A glutamate on one helix of the target, a plasmid stabilization protein from unclassified Alphaproteobacteria, lies beside a largely nonpolar patch of valine, methionine, alanine and tyrosine. The binder is a 123-residue nanobody. All structures and binding outcomes here are predictions, with no experimental measurements behind them.

Target sequence: MTVRVFASRLAKAETDEVEAFLEEHSPSAARRFVEAMARAYQLLSEHPDIGTMGDRPGTRRLVVGNYIVSYRRRGDNVEIFAVRDARRRDARF

Starting nanobody: QVQLQESGGGLVQAGDSLRLSCAASGRTFSLFAMGWFRQAPGKEREFVAASGGGTYYADSVKGRFTISRNNAKNTVYLQMNSLKPEDTAVYYCVAATYPTRATITEPDGYDYWGQGTQVTVSS

Modelled complex:
């Protein structure tokens, strides 16, 4: 029922960048983002198929505030491989 | 981008108490779990206690150890009572940004690890 959730090295870097950007511009937005991400991790651990299907086969997306969390199943794990601003065209991954 | 610094270890006798402290610095607003692991000589790292979406204890320490947390100081504490020689280990402070119940007791559920503090309990 519950699965392990972890971010790829790249997705962790993207998450850190979002946290740093928000903290610099709006500490309250940063706090809301990390709280929403914490809930998303728990949700994905319990319901790994809850996200909508992604563009690539086997991938899924979950909306977290203004961001899209892209993930996939990896054996008994969920791997988050991208965290990108839903409003930006040039977000990496 | 988070650093953890343990303190409070030492040499004590069976039955004594110790209190470990761990101060976090850096981007600490995102630390939703903090806790403790330990490693005895020749053994694998063992979960001790964690605070994050609840309070969790290893069966071997329940009733004797108490974890607590001061969020304003970004500090977690481990009050260790009724110490036994079997509690001898290096104790590591750990922290995670995005904990889950599936990973809260697992070493790879934690992104940040302190350097460790030695606790030695003599009989």
């Amino acid at each position: 029922m519950t699965v392990r959730v972890f971010a790829s090295r790249l997705a962790k870097a993207e998450t850190d960048e979002v946290e740093a950007f928000l903290e610099e511009h709006s500490p309250s937005a940063a706090r809301r983002f990390v709280e929403a991400m914490a809930r998303a991790y728990q949700l994905l651990s319990e319901h790994p198929d809850i996200g909508t299907m992604g563009d690539r086969p086997g991938t899924r997306r979950l909306v977290v505030g203004n961001y899209i969390v892209s993930y996939r199943r990896r054996g008994d794990n969920v791997e988050i491989f991208a965290v990108r601003d839903a409003r930006r065209r040039d977000a990496r991954f | 981008q988070v650093q953890l610094q343990e303190s409070g270890g030492g040499l004590v006798q069976a039955g004594d108490s110790l209190r470990l402290s761990c101060a976090a610095s850096g981007r600490t607003f995102s630390l939703f779990a903090m806790g403790w692991f330990r490693q005895a000589p020749g053994k694998e790292r063992e979960f001790v206690a964690a605070s994050g979406g609840g309070t969790y204890y290893a069966d071997s320490v329940k009733g004797r150890f108490t974890i607590s947390r001061n969020n304003a100081k970004n500090t977690v504490y481990l009050q260790m009572n009724s110490l036994k020689p079997e509690d001898t280990a290096v104790y590591y402070c750990v922290a995670a940004t995005y904990p889950t119940r599936a990973t809260i007791t697992e070493p790879d559920g934690y992104d940040y690890w302190g350097q460790g503090t030695q606790v030695t309990v003599s009989s």

Numbering runs sequentially along each chain rather than following an antibody scheme. Initially, binder Tyr98 in CDR3 hydrogen-bonds to that glutamate, Glu19, and lies against target Thr15, Val34, Met37, Ala38 and Tyr41. Each step mutates the template, meaning the best design so far.

## Step 1: CDR1 and position 101

The mutations are Phe29Leu + Phe32Asn + Arg101Lys. In CDR1, Phe29 rests on target Glu23, Ala30 and Val34, and Phe32 on target Val34, Glu35 and Ala38. In CDR3, Arg101 makes a backbone hydrogen bond to target Gln42 and a salt bridge with Glu46.

The combination is predicted to stabilize the complex and becomes the template. Leu29 keeps the old contacts and adds target Glu19, while Asn32 and Lys101 only graze the surface. These mostly reduced contacts do not explain the gain.

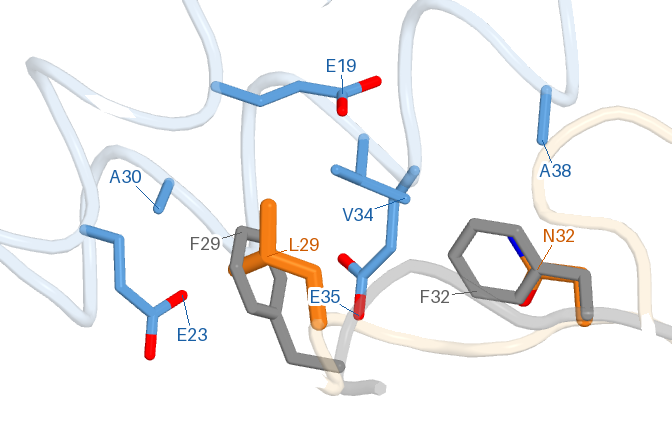
Phe29Leu + Phe32Asn near target Glu19, Glu23, Val34 and Ala38, with old side chains gray, new ones orange and target residues blue. Here and below, any dashes link polar atoms that lie close in one sampled model; the text goes by what most predictions agree on, which may be fewer bonds.

## Step 2: Positions 27, 30 and 108

Arg27His + Ser30Thr + Asp108Phe alters two loops. In CDR1, Arg27 pairs with target Glu19 and touches Ala20, while Ser30 meets target Val34. Asp108 in CDR3 pairs with target Arg4.

Predicted binding goes down sharply, and the template stays. The variant cannot be placed reliably. Losing both salt bridges is a plausible cause, though no mutation is tested alone.

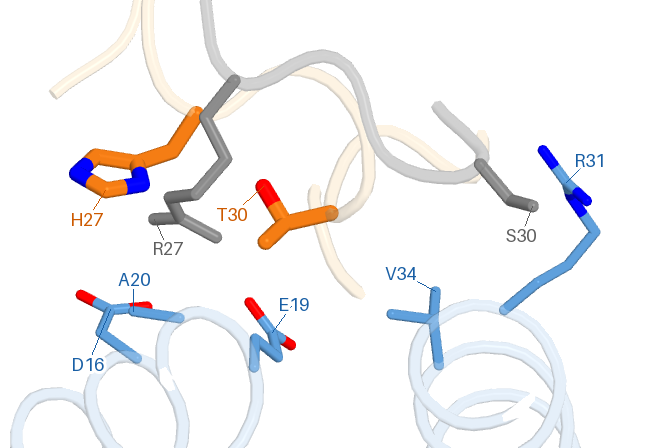
Arg27His + Ser30Thr near target Glu19, Ala20 and Val34.

## Step 3: Position 102

Ala102Asn replaces a small CDR3 side chain that lies against target Arg4.

Once it is made, the binder is expected to grip more tightly than the template does, and the mutation is carried forward. Asn102 hydrogen-bonds to target Thr2 and the backbone of Val3. Its amide probably helps by engaging polar groups that a methyl cannot satisfy.

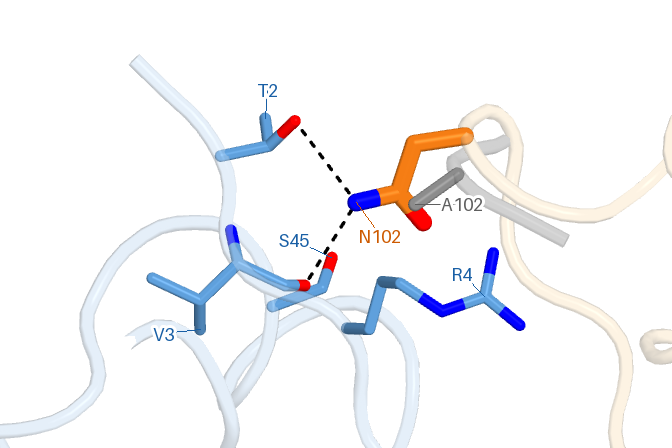
Ala102Asn beside target Thr2, Val3, Arg4 and Ser45.

## Step 4: Positions 29 and 102

Leu29Phe + Asn102Ala restores two starting residues. Leu29 currently contacts target Glu23, Ala30, Arg31 and Val34, and Asn102 bonds to target Thr2 and Val3.

Computed affinity worsens, so neither reversion is kept. Phe29 covers much the same patch as leucine, Ala102 returns to target Arg4, and binder Asp108 gains contact with target Phe6. Given step 3, the lost hydrogen bonds could account for the decline, leaving the effect of Phe29 uncertain.

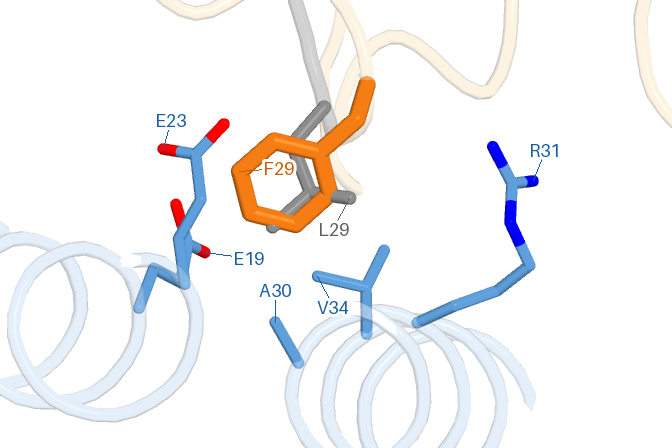
Leu29Phe among target Glu19, Glu23, Ala30, Arg31 and Val34.

## Step 5: Position 29

Leu29Asp puts a carboxylate where leucine meets target Glu23, Ala30, Arg31 and Val34.

The mutation strongly destabilizes the modelled complex and is dropped. No dependable binding geometry emerges. Aspartate probably forfeits nonpolar packing on target Ala30 and Val34 while bringing negative charge close to Glu19 and Glu23.

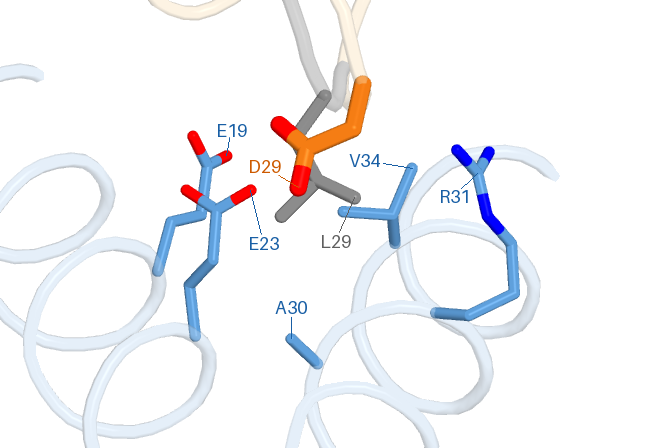
Leu29Asp laid onto the template's pose, near target Glu19, Glu23, Ala30 and Val34.

## Step 6: Position 99

Pro99Leu changes a CDR3 residue that only brushes target Gln42.

Predicted binding falls steeply, and proline stays. The binder shifts, and Leu99 forms a backbone-to-backbone hydrogen bond with target Ala7. Binder Thr55 and Tyr56 reach target Arg4, binder Arg27 moves from target Ala20 to Glu23, and binder Leu29 loses target Glu23 and Ala30. Proline restricts the backbone, so it may hold the loop in a shape that positions the other contacts.

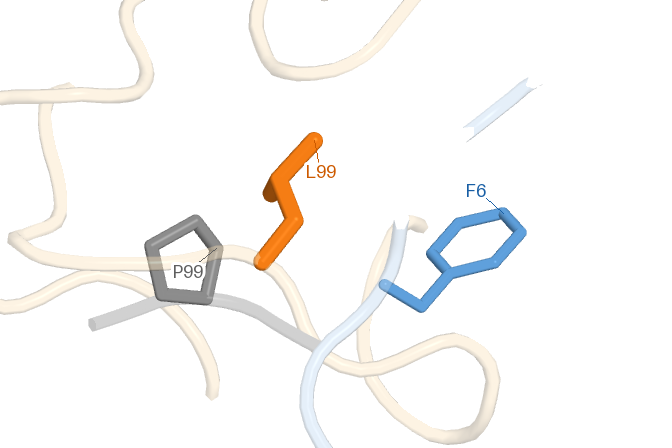
Pro99Leu near target Phe6, with the old binder laid onto the new pose.

## Step 7: Positions 29, 102 and 108

Leu29Gly + Asn102Glu + Asp108Asn replaces the leucine on the target's Ala30 and Val34 patch, the amide bonded to target Thr2 and Val3, and the acid paired with target Arg4.

With these changes, the binder is expected to hold far more loosely, and the template is unchanged. Gly29 makes no lasting contact, Glu102 hydrogen-bonds to target Thr2 and Ser45, and Asn108 rests on target Phe6. Among other changes, binder Glu106 takes over the Arg4 salt bridge, and binder Ser30 loses a hydrogen bond to target Glu19. The missing leucine may outweigh the new contacts, but its share is unresolved.

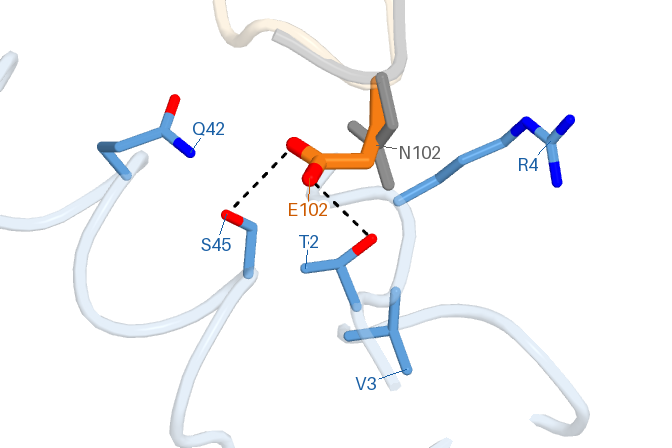
Asn102Glu beside target Thr2, Val3, Arg4 and Ser45.

## Step 8: Positions 98, 103 and 107

Tyr98Phe + Thr103Asp + Pro107Ala lies wholly in CDR3. Tyr98 covers the nonpolar patch and bonds to target Glu19, Thr103 touches target Arg4, and Pro107 has no persistent contact.

Computed affinity is much worse, and the set is discarded. The model finds no convincing pose. Phenylalanine lacks the hydroxyl that bonds to Glu19, a possible cause alongside the added charge and a more flexible loop.

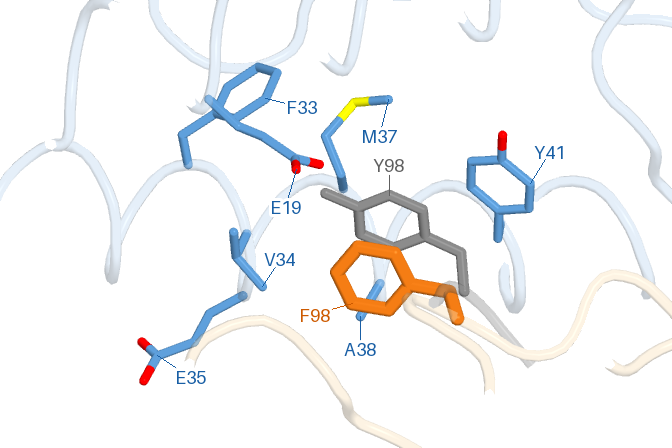
Tyr98Phe laid onto the template's pose, near target Glu19, Val34, Met37 and Tyr41.

## Step 9: Positions 27 and 102

Arg27Lys + Asn102Asp changes the arginine that contacts target Glu19 and Ala20 and the asparagine bonded to target Thr2 and Val3.

The pair is predicted to destabilize the complex and is not retained. The binder adopts a different pose, with Lys27 against target Glu23 and Asp102 in a salt bridge with target Arg9. Aspartate's side chain cannot donate hydrogen bonds as an amide does, and lysine is shorter than arginine, so either could disfavor the earlier arrangement.

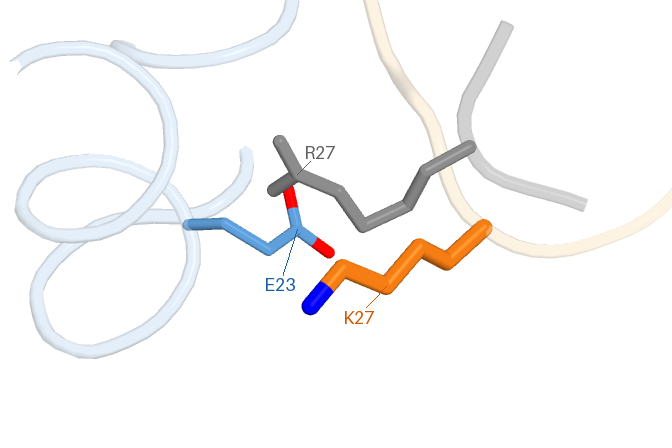
Arg27Lys near target Glu23, with the old binder laid onto the new pose.

## Step 10: Positions 97 and 102

In Thr97Asn + Asn102Gln, the CDR3 threonine has no regular target partner, whereas Asn102 bonds to target Thr2 and Val3.

Predicted binding goes up, and both mutations enter the template. Asn97 hydrogen-bonds to target Lys12. Gln102 lies along target Thr2, Val3 and Arg4 and hydrogen-bonds to Ser45, while binder Thr103 and Asp108 gain contact with target Phe6. The new bond to lysine, glutamine's longer reach or both may be responsible.

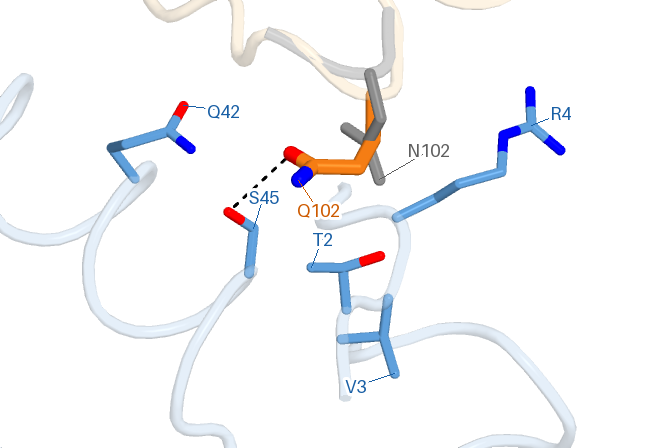
Asn102Gln beside target Thr2, Val3, Arg4 and Ser45.

## Step 11: Position 29

Leu29Lys introduces a positive charge where leucine now sits on target Ala30 and Val34.

The binder is then expected to grip more loosely, so leucine remains. Lys29 forms a salt bridge with target Glu23 but leaves the nonpolar pair. An ion pair competing with water probably fails to repay the lost packing.

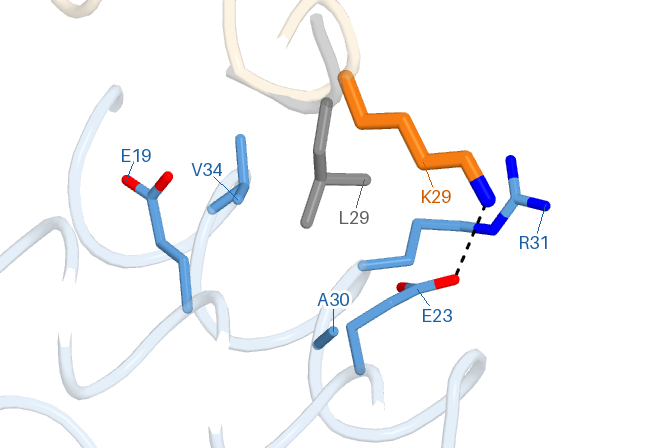
Leu29Lys near target Glu23, Ala30 and Val34.

## Step 12: Positions 29, 32 and 111

The mutations are Leu29Val + Asn32Phe + Asp111Leu. Leu29 contacts target Ala30 and Val34, Asn32 skims target Val34 and Ala38, and Asp111 in CDR3 forms a salt bridge with target Lys12.

Modelled affinity worsens greatly, and none is kept. The pose is uncertain. Leu111 cannot pair with lysine, and valine may be too short for its patch. Phe32 is a less obvious cause, since the starting design accommodates it.

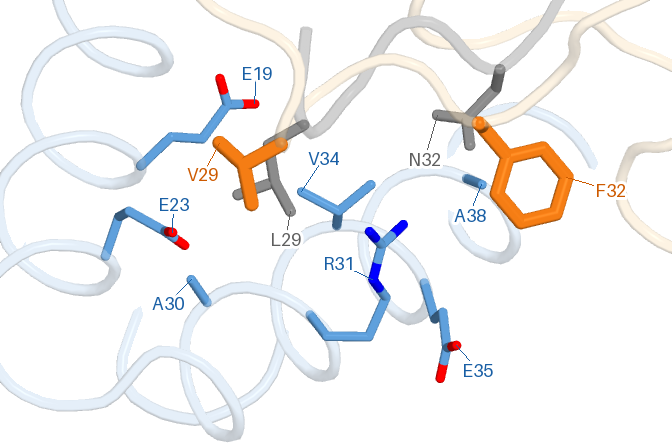
Leu29Val + Asn32Phe near target Ala30, Val34, Glu35 and Ala38.

## Step 13: Positions 100 and 103

Thr100Ser + Thr103Arg replaces two CDR3 threonines. The first nestles against target Tyr41, Gln42 and Ser45, and the second against target Arg4 and Phe6.

The predicted outcome is a much less stable complex, and both threonines stay. No trustworthy pose is available. Serine lacks a methyl group that may aid packing, and arginine could crowd or repel target Arg4.

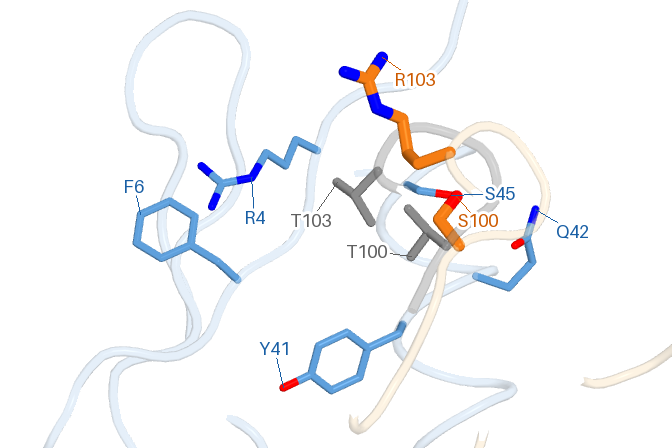
Thr100Ser + Thr103Arg with target Arg4, Phe6, Tyr41, Gln42 and Ser45.

## Step 14: Positions 98, 101 and 111

Tyr98His + Lys101Ala + Asp111Val affects the tyrosine spanning target Glu19 and the nonpolar patch, a lysine with a backbone hydrogen bond to target Gln42, and the partner of target Lys12.

Computed binding drops heavily, and the template stands. The variant has no well-defined placement. Histidine may be too small to span the tyrosine's site, and valine cannot form the salt bridge, but the effects are not separated.

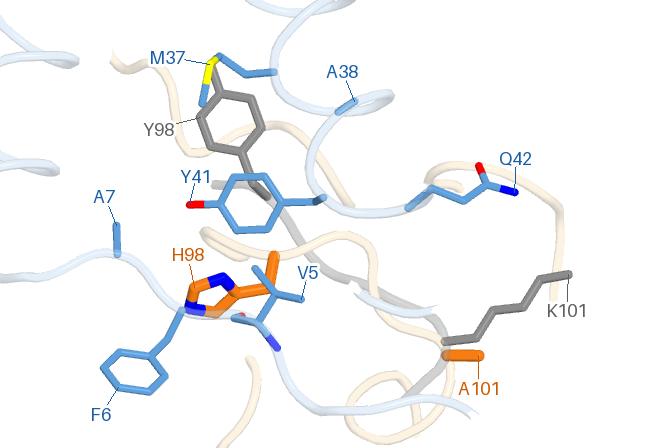
Tyr98His + Lys101Ala near target Phe6, Met37, Tyr41 and Gln42.

## Step 15: Positions 97 and 112

Asn97Asp + Tyr112Ile changes two CDR3 neighbors of target Lys12. Asn97 hydrogen-bonds to it, and Tyr112 touches it lightly.

Once both are made, the expected grip is far weaker, and the pair is set aside. Asp97 gains a salt bridge with Lys12 but sits close to target Asp16, while Ile112 keeps no stable contact. Repulsion between the acids may outweigh the ion pair, or the tyrosine may support the loop.

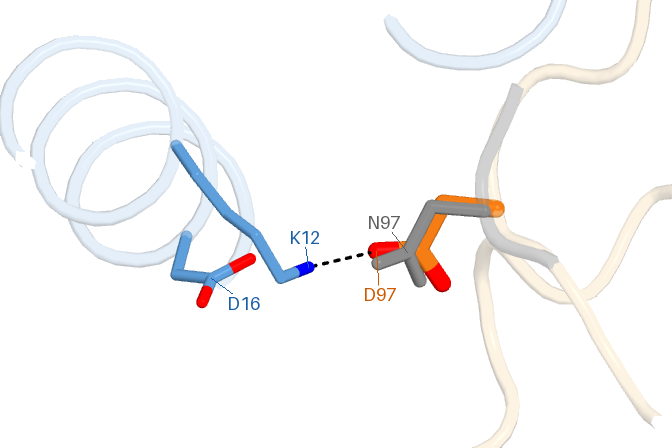
Asn97Asp beside target Lys12 and Asp16.

## Step 16: Positions 30, 98 and 102

Ser30Leu + Tyr98Phe + Gln102Asp replaces two residues that bond to target Glu19 and touch Val34, plus the glutamine lying between target Thr2, Val3, Arg4 and Ser45.

Predicted affinity is far worse, and the template is retained. The binder cannot be positioned with confidence. Removing both hydroxyls probably deprives Glu19 of partners, and the shorter, charged Asp102 may add to the cost.

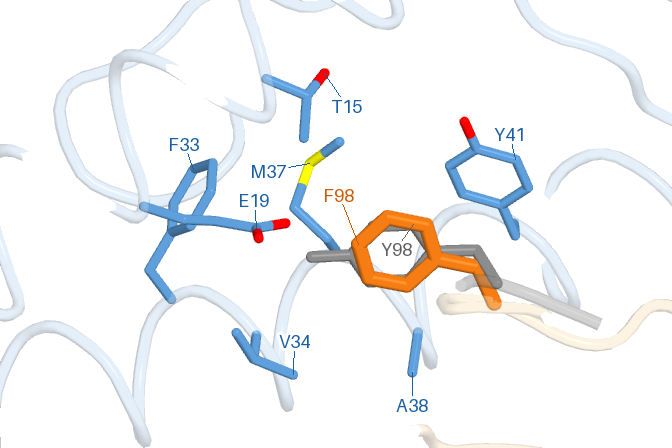
Tyr98Phe laid onto the template's pose, among target Thr15, Glu19, Val34, Met37 and Tyr41.

## The resulting design and the target's preferences

The best design is that of step 10, carrying Phe29Leu + Phe32Asn + Thr97Asn + Arg101Lys + Ala102Gln. It is predicted to bind far better than the start, with a confidently modelled interface.

Final sequence: QVQLQESGGGLVQAGDSLRLSCAASGRTLSLNAMGWFRQAPGKEREFVAASGGGTYYADSVKGRFTISRNNAKNTVYLQMNSLKPEDTAVYYCVAANYPTKQTITEPDGYDYWGQGTQVTVSS

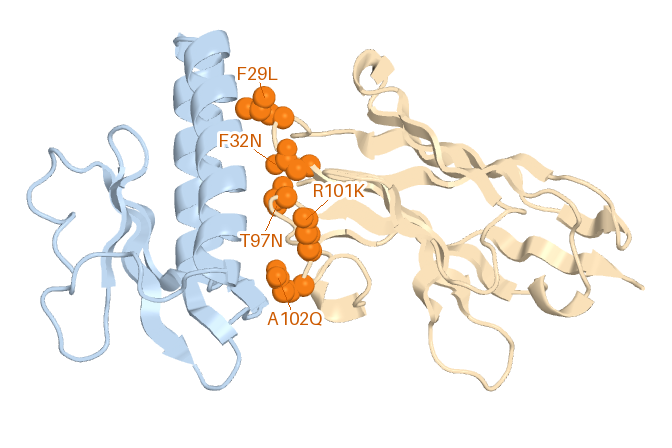
The whole final complex, with the target pale blue, the binder pale orange and side chains that differ from the start as orange spheres.

The predictions favor an interface centered on binder Tyr98, whose ring covers the nonpolar patch while its hydroxyl, along with binder Ser30, engages target Glu19. Around it they favor compact threonines at binder positions 100 and 103, Arg27 near target Ala20, Asp108 facing target Arg4, and Asp111 with a neutral Asn97 facing target Lys12. These preferences rest on contacts and combined mutations, so their individual weights are uncertain.

Single mutations give firmer guidance. Binder position 29 favors nonpolar leucine over either charge, and position 99 favors proline over leucine despite making little contact. Position 102 favors a neutral amide, with asparagine helping alone and glutamine as part of a pair, whereas acids there appear only in poorer combinations. The predictions argue against removing the hydroxyls near target Glu19, placing like charges together, and trading nonpolar packing for a salt bridge.